User: Which part of the target does this binder cover? The target is a PepSY-like domain-containing protein from Corallibacter sp., with this sequence: MKKQVLIFAATICIAISGQSQDLAQNQVPSVILNTFNNSFPKASDIEWEMDGVLYNVDFEIGWNTDHEIWYNSQGVLVRHKEDITKDELPKVVMNRLKANFKGYAIDDIERMTDEDKISYKIELNTFTRQDLDVIIDQQGNLISKMLD
The starting point is a three-helix minibinder of 94 residues: STQEKFEDVMAEIKARVAQGSGLTADEVEKEINARMKVIIDEKMAEIDALKQEPGFAGSPAKQAEVQRQEQEFFALKKQVRAEVKAYIRELRRQ

Structure prediction before any mutation:
């Protein structure tokens, strides 16, 4: 009885805390909100959620620029994903695309920063209907290639 | 309305492309993005002006109405972005 009641109460607490990953802005620690608002004063369509122990924020800047950021509990940015244009690709990444993926058109590009490591997720299109997602690091190394 | 402005931009550009404008898919995408940005900036300024009206901070009703307008606008923007992406992808396949 006592163990079942304790387990049941712990299960209820876990179930309650696990029912929503979405966060209202007032549930986000002030150190994170201050860091975010200072960094992105023009952000719109802001959505917060828990992603494990990290605070995830999804937002837009302007018409066609999506961002996702992950903060730790101390307000340190640990991951950032953002849409970029092909003019923003490093030359070494563009050279890899031209060398290895001739005949593909570049569609969506996402710059991914994981702490201090930068990589690019690039959607490639062709007339053959075989679209690809590729990940290339900032040195031009092909990290992954996936059929889409 | 904002929806009508988005529709007018798309109709005008699609008509020019159908008439043989000579524009590449990249040029079409660049023009669409530039024109949509103008519409977005205008709508965001309108919403910001509502937030600056006297009595906004003290009126839950005004706050709820602005939130409703923001949510409606963001949903429309997402829908239009998806439509633009599909159109450009189709042009690239030609």
């Amino acid at each position: 009885m006592k163990k079942q009641v304790l387990i049941f109460a712990a299960t209820i607490c876990i179930a309650i805390s696990g029912q929503s990953q979405d966060l209202a802005q007032n549930q986000v620690p002030s150190v994170i909100l201050n860091t975010f608002n200072n960094s992105f004063p023009k952000a719109s369509d802001i959505e917060w959620e828990m992603d494990g122990v990290l605070y995830n924020v999804d937002f837009e800047i302007g018409w066609n620029t999506d961002h996702e950021i992950w903060y730790n509990s101390q307000g340190v940015l640990v991951r950032h994903k953002e849409d970029i244009t092909k003019d923003e690709l490093p030359k070494v990444v563009m050279n890899r695309l031209k060398a290895n993926f001739k005949g593909y058109a570049i569609d969506d590009i996402e710059r991914m920063t994981d702490e201090d490591k930068i990589s690019y997720k690039i959607e490639l299109n062709t007339f053959t209907r075989q679209d690809l997602d590729v990940i290339i690091d900032q040195q031009g190394n092909l990290i992954s290639k996936m059929l889409d | 309305s904002t929806q009508e402005k988005f529709e007018d931009v798309m109709a005008e550009i699609k008509a020019r492309v159908a008439q043989g404008s000579g524009l590449t898919a990249d040029e079409v995408e660049k023009e669409i993005n530039a024109r949509m940005k103008v519409i977005i900036d205008e709508k965001m300024a309108e919403i910001d002006a509502l937030k600056q009206e006297p009595g906004f901070a003290g009126s839950p009703a005004k706050q709820a109405e602005v939130q409703r307008q923001e949510q409606e606008f963001f949903a429309l923007k997402k829908q239009v972005r998806a439509e633009v992406k599909a159109y450009i992808r189709e042009l690239r396949r030609q």

Model: It covers a surface built around one exposed aromatic residue, the target's Trp63, on a loop between Gly62 and Asn64. Around it lie many acidic residues, among them Glu60, Asp66, Asp107, Asp108, Glu123 and Asp131, with Lys86 as a basic spot off to one side. In the starting model, binder residues Phe6, Asn33, Met36, Ile40, Val80 and Val84 gather on Trp63. Helix 3 of the binder also carries a row of basic residues, including Lys77, Arg81, Lys85 and Arg89, that pair with the acids. Structures and binding outcomes here are all computed; they are plausible, but nothing has been measured. "The parent" means the best design so far.

User: Take F6Y in helix 1 together with F74M in helix 3. If that mutant were built, would it beat the parent at binding the target?

Model: Probably not; it is predicted to fall short, so the parent stays. In the parent, Phe6 packs against the target's Trp63 and Phe74 lies against Ser44 and Asp45. The model doesn't settle on a placement for either new side chain. Tyr6 brings a polar hydroxyl to a greasy contact, which may be part of the cost, but the two swaps can't be separated here.

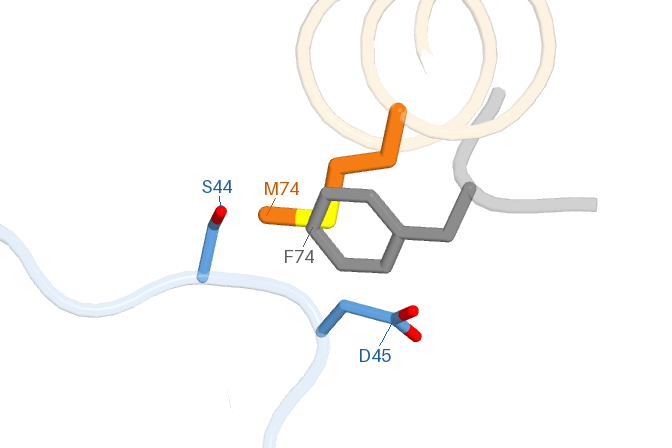
F74M in close-up, with the old side chain in gray, the new one in orange and the target's Ser44 and Asp45 in blue. Throughout, dashed lines are the polar contacts of just the one model drawn; the text goes by what most predictions agree on, which may be fewer bonds.

User: Now Q94F, at the loose end of the chain. Stronger binder, weaker binder, or no change?

Model: No change, by prediction, and the parent is kept. Gln94 has no lasting contact with the target, and the position of Phe94 is too uncertain to read. A residue that contributes no contact probably has little to lose.

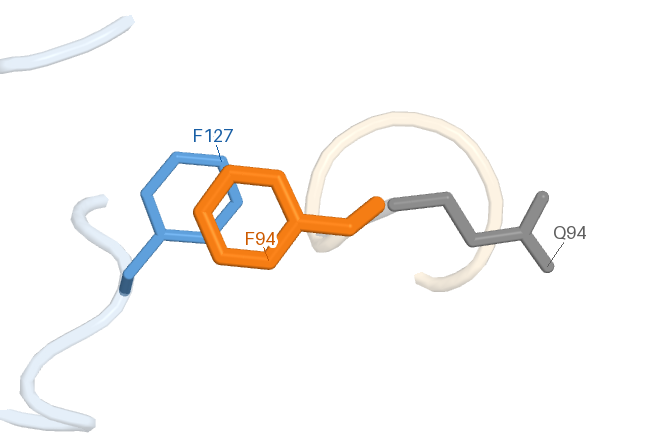
Q94F near the target's Phe127, with the mutant laid onto the parent's pose.

User: Next, D26L in helix 2 with K77R in helix 3. Does this pair leave binding intact?

Model: No, it is predicted to impair binding, and the parent stands. Asp26 forms a salt bridge with the target's Lys86. Lys77 forms another with Glu60, hydrogen-bonds to the backbone of Gly62 and packs on Trp63. The mutant's contacts can't be read with confidence. Leu26 has no charge to offer Lys86, while Arg77 keeps its positive charge, so D26L looks the likelier culprit, though this pair alone can't prove it.

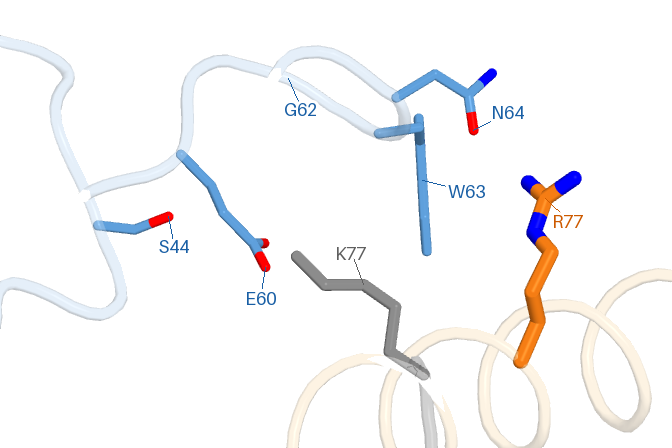
K77R beside the target's Ser44, Glu60, Gly62, Trp63 and Asn64.

User: What about R92F, near the end of helix 3? Does it weaken or strengthen the association with the target?

Model: It weakens it, according to the prediction, and the parent is unchanged. Arg92 packs on the target's Ala105, with Asp107 close by. Where Phe92 would sit is unclear. Since this is a single swap, the loss belongs to it, and giving up a positive charge beside an acidic surface is a plausible reason.

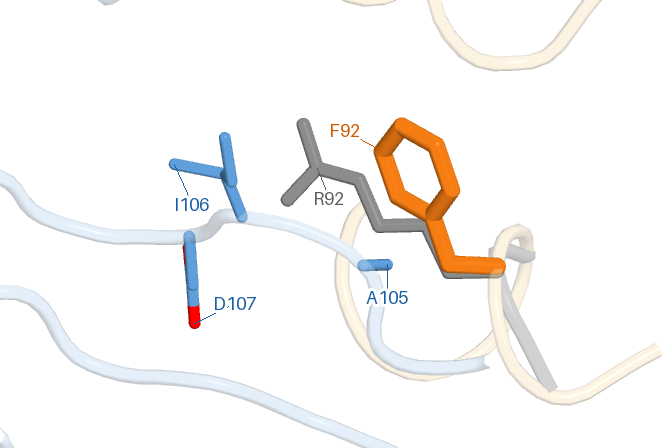
R92F by the target's Ala105, Ile106 and Asp107, with the mutant laid onto the parent's pose.

User: Would a mutant with K77F and K85N, both in helix 3, bind less well than the parent?

Model: Yes, less well, the model expects, so the parent remains. Lys77 pairs with the target's Glu60 and also touches Gly62 and Trp63; Lys85 pairs with Asp108 and Glu123. Neither replacement has a dependable modelled position. Both swaps remove a positive charge that faces acids, which probably hurts, but how the loss divides between them is unknown.

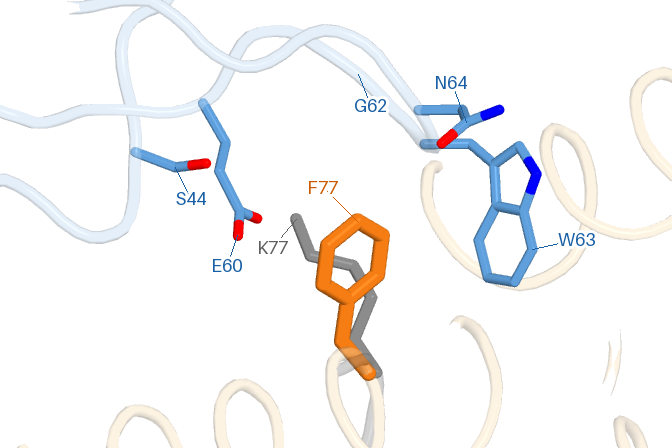
K77F around the target's Ser44, Glu60, Gly62, Trp63 and Asn64, with the mutant laid onto the parent's pose.

User: Suppose K37L in helix 2 and R89Y in helix 3 are built together. Does that mutant beat the parent?

Model: Probably not; it is predicted to bind less well, and the parent holds. Lys37 only grazes the target's Trp63, whereas Arg89 makes salt bridges with Asp107, Glu123 and Asp131. The new contacts can't be trusted. Tyr89 can't replace Arg89's charge, a likely reason for the loss, though K37L may contribute.

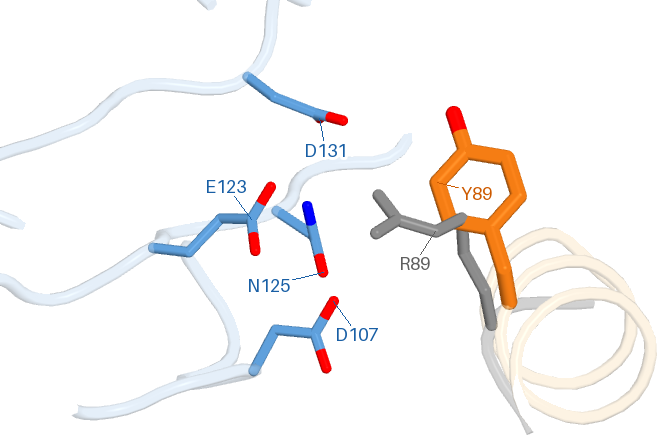
R89Y among the target's Asp107, Glu123, Asn125 and Asp131.

User: Another pair: K37Q in helix 2 and F74N in helix 3. Which bin does it go in: stronger, weaker or unchanged?

Model: Stronger binder, and by a large predicted margin, so this mutant becomes the parent. Gln37 now packs on the target's Trp63 and hydrogen-bonds to its backbone, where Lys37 made only slight contact. Asn74 still packs on Asp45 but gives up Ser44. Nearby, Lys77 gains a hydrogen bond to Ser44, and Ile40 now reaches Gly62 as well as Trp63. Polar, uncharged side chains seem to suit this edge of the loop, but the two swaps share the credit.

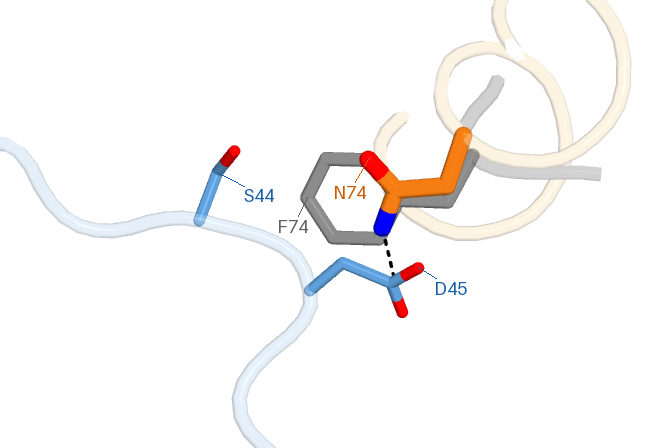
F74N facing the target's Ser44 and Asp45.

User: From that new parent, does combining I40T in helix 2 with K77R in helix 3 leave binding intact?

Model: Yes, and it improves it, again by a large predicted margin; the mutant is the new parent. Thr40 is smaller and more polar than Ile40, yet still packs on the target's Gly62 and Trp63. Arg77 keeps the salt bridge with Glu60 and the packing on Trp63, but its backbone hydrogen bond shifts from Gly62 to Trp63 and its bond to Ser44 goes. Asn74 also loses Asp45. The contacts don't account for so large a gain, and the pair leaves its source open.

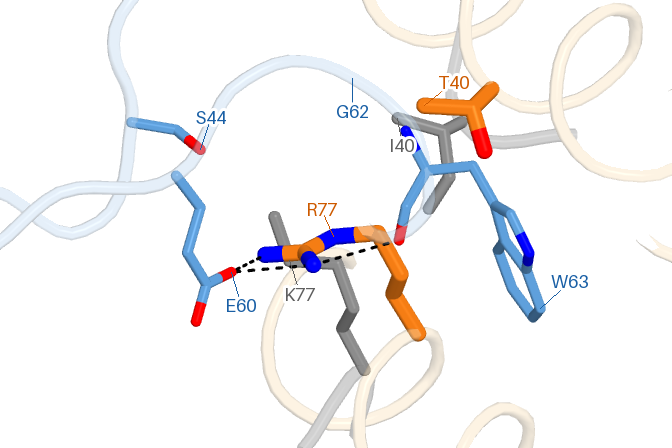
K77R and I40T beside the target's Ser44, Glu60, Gly62 and Trp63.

User: Consider K43R, in helix 2. Does it weaken or strengthen the binder's hold on the target?

Model: Neither, by prediction; the parent stays. Lys43 has no steady contact with the target and neither does Arg43. The swap also keeps the positive charge, so an even result is unsurprising.

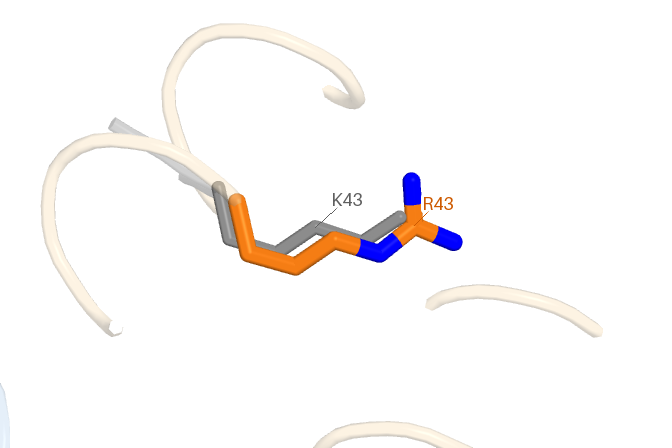
K43R, with no target residue close enough to be drawn.

User: If K43R is joined by L23D, in the loop before helix 2, would the mutant bind less well than the parent?

Model: No, about as well, the model suggests, and the parent is kept. Neither position has a steady target contact before or after the change. Elsewhere, the binder's Asn33 picks up a hydrogen bond to the target's Asn64, but that brings no predicted advantage. Even exchanging a greasy residue for a charged one seems tolerated where the target is out of reach.

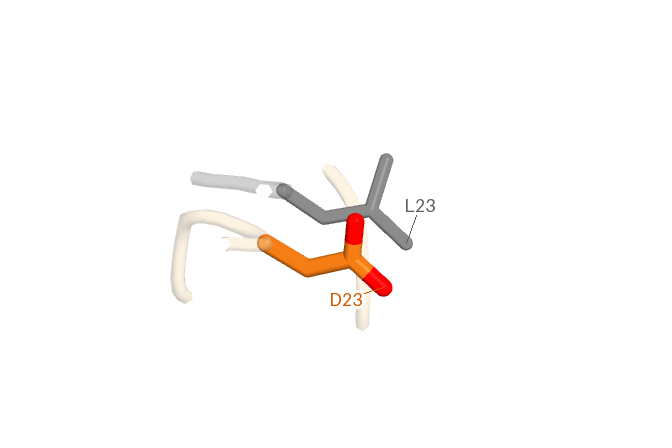
L23D, with no target residue close enough to be drawn.

User: A82P puts a proline within helix 3. Assuming it were built, would this mutant beat the parent?

Model: Most likely, yes; the predicted gain is plain, and the mutant becomes the parent. Neither Ala82 nor Pro82 has a steady contact with the target. Around them, Asn74 regains its packing on Asp45, and Arg77's backbone hydrogen bond returns from Trp63 to Gly62, while Val84 loses its contact with Trp63. These mixed shifts don't explain the gain. It is also surprising, because proline usually disturbs a helix.

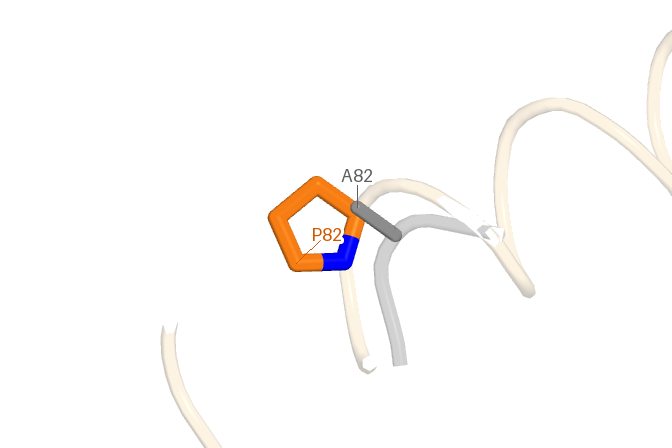
A82P, with no target residue close enough to be drawn.

User: On this parent, R89D reverses a charge in helix 3. Stronger, weaker or no change?

Model: Weaker binder, with a large predicted loss, so the parent stays. Arg89 now forms salt bridges with the target's Asp107 and Asp131. The model gives no reliable placement for Asp89, but a negative side chain facing two negative ones should be repelled. As the only swap, it accounts for the loss.

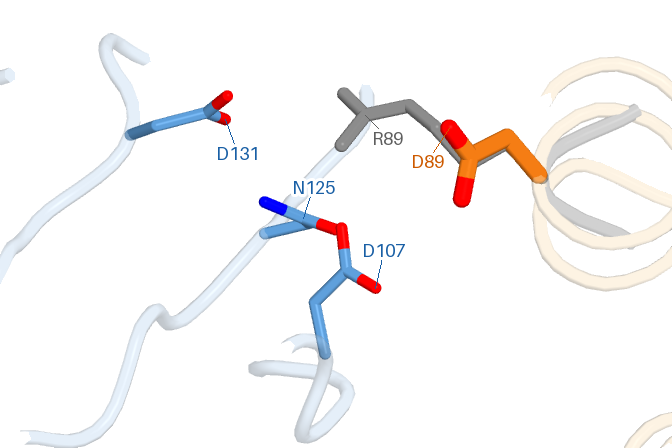
R89D by the target's Asp107, Asn125 and Asp131, with the mutant laid onto the parent's pose.

User: Does R81M, also in helix 3, leave binding intact?

Model: No, it is predicted to impair binding badly, and the parent remains. Arg81 is among the busiest residues in the interface: it pairs with the target's Glu60, Asp66 and Asp83 and packs on Trp63 and Asn64. Met81's contacts can't be called. Methionine is long enough to pack but has no charge for the three acids, the likely reason this single swap costs so much.

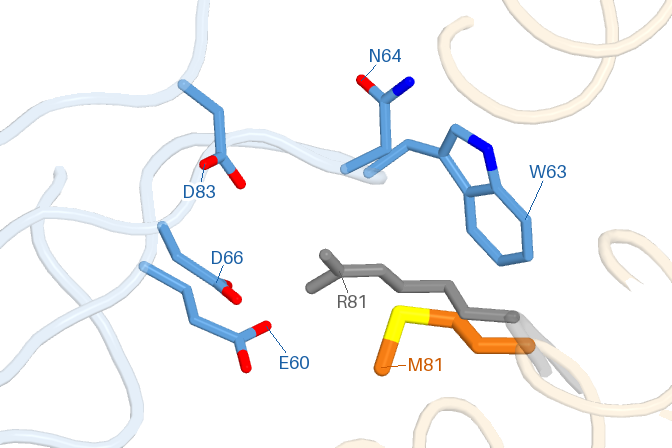
R81M among the target's Glu60, Trp63, Asn64, Asp66 and Asp83, with the mutant laid onto the parent's pose.

User: R77K brings back the starting lysine in helix 3. Does it strengthen or weaken the association?

Model: It does neither, by prediction, and the parent is kept. Lys77 retains the salt bridge with the target's Glu60, the hydrogen bonds to Ser44 and to the backbone of Gly62, and the packing on Trp63. Only Arg77's packing on Glu60 disappears. Either positive side chain appears to do the job.

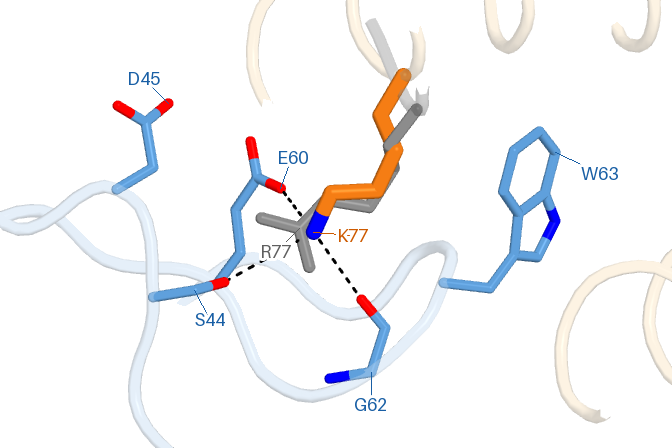
R77K with the target's Ser44, Asp45, Glu60, Gly62 and Trp63.

User: Would a mutant carrying both R81Q and R89T bind less well than the parent?

Model: Yes, less well, the prediction says, so the parent holds. The modelled binder sits differently on the target. Gln81 leaves the acids around Trp63, packing instead on Phe127 and hydrogen-bonding to Asp131 and to the backbone of Thr126 and Arg129. Thr89 has no steady contact. Losing two positive charges from an interface rich in acids probably matters, though the swaps can't be weighed separately.

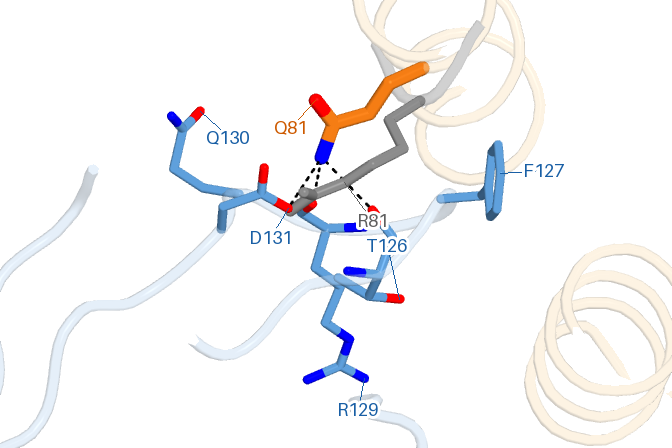
R81Q near the target's Thr126, Phe127, Arg129, Gln130 and Asp131, with the old binder laid onto the new pose.

User: N74R and R81K both place a basic residue in helix 3. Does that mutant beat the parent?

Model: Probably not; it is predicted to fall far short, and the parent stands. Lys81 keeps its salt bridges with the target's Glu60 and Asp66 and its packing on Trp63 and Asn64, but loses Asp83. Arg74 packs on Asp45, as Asn74 does. Arg77 gains a salt bridge with Asp45 while the binder's Lys78 loses its own. With so much preserved, the contacts don't explain the size of the drop, nor which swap causes it.

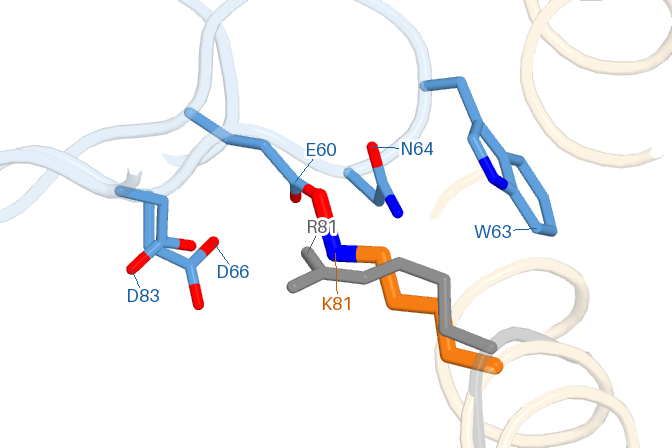
R81K by the target's Glu60, Trp63, Asn64, Asp66 and Asp83.

User: R89K is a gentler change in helix 3. Which bin: stronger, weaker or the same?

Model: No change is predicted, and the parent is kept. Lys89 holds the salt bridge with the target's Asp131 but gives up the one with Asp107, while the binder's Arg92 gains packing on Ala105. Keeping the positive charge seems to be enough here.

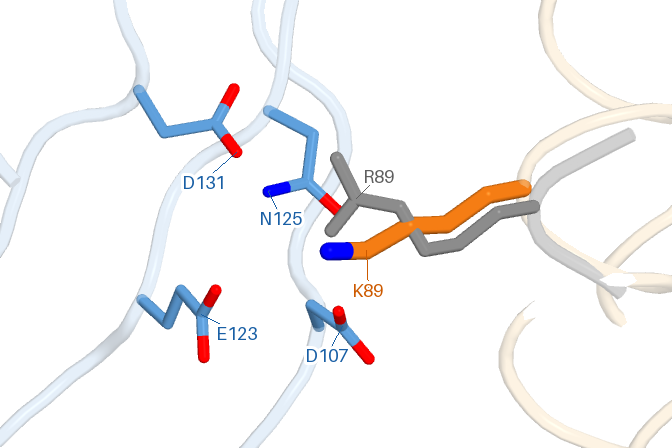
R89K among the target's Asp107, Glu123, Asn125 and Asp131.

User: And F6V in helix 1 with R89S in helix 3: is binding left intact?

Model: No, the model expects it to be badly impaired, and the parent stays. Phe6 packs on the target's Trp63, and Arg89 pairs with Asp107 and Asp131. Neither replacement can be placed with confidence. Ser89 is short and uncharged, so it can't stand in for Arg89; Val6 also offers less surface than Phe6, and the blame can't be divided.

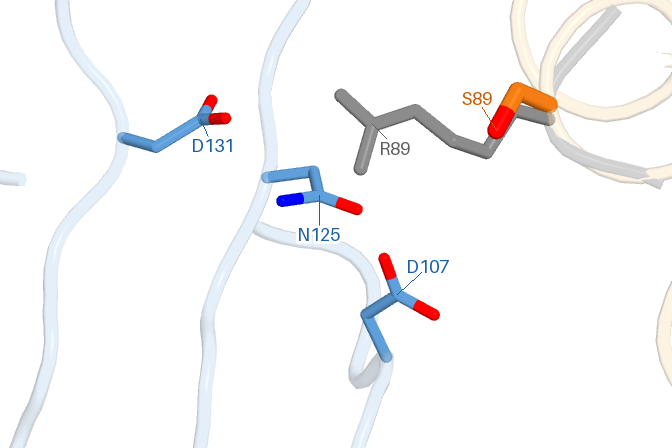
R89S near the target's Asp107, Asn125 and Asp131, with the mutant laid onto the parent's pose.

User: Which design is the overall best?

Model: It is the A82P mutant, which carries K37Q, I40T, F74N, K77R and A82P and is predicted to bind far better than the starting design. Its sequence is: STQEKFEDVMAEIKARVAQGSGLTADEVEKEINARMQVITDEKMAEIDALKQEPGFAGSPAKQAEVQRQEQEFNALRKQVRPEVKAYIRELRRQ

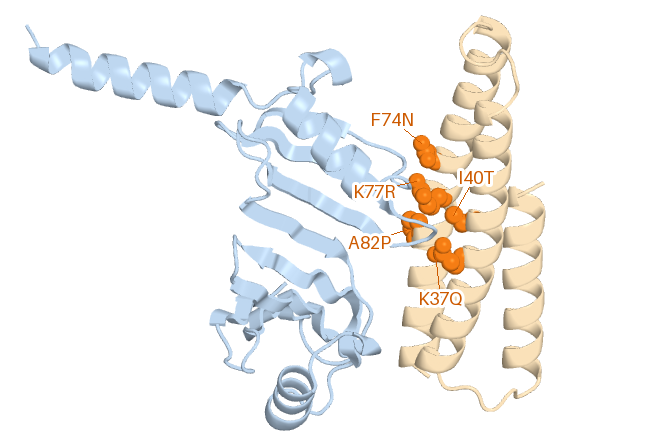
The whole final complex, with the target in pale blue, the binder in pale orange and the side chains that differ from the start as orange spheres.

User: What, then, does this target want from a binder?

Model: The predictions favor two things: a close-fitting cluster around the target's Trp63, and positive charge along helix 3 facing the acids.

Position 89 gives the clearest lesson. Arginine and lysine come out even, aspartate alone is very costly, and tyrosine, threonine and serine all appear in losing pairs. Position 81 favors arginine: methionine alone loses heavily, while glutamine and lysine lose only in company, so lysine's own effect is open. At 77, arginine and lysine are equivalent in the later parent, and phenylalanine appears only in a losing pair. Keeping Arg92 is favored over phenylalanine, and Lys85 is probably worth keeping too, though its one replacement came with another swap. Asp26 is the exception to the positive pattern, since it answers the target's Lys86.

Around Trp63, Phe6 is the safer choice, as tyrosine and valine both occur in losing pairs. Beside it, Gln37, Thr40 and Asn74 belong to the winning combinations, which hints that modest polar side chains suit the loop's edge. Because 77 tolerates either basic residue, I40T may supply much of its pair's gain, but that was never tested alone. Pro82 is favored without a clear explanation, so it isn't a general rule.

Positions 23, 43 and 94 make no steady contact, and the changes tried there are neutral. What to avoid, above all, is removing or reversing the positive charges that meet the target's acids.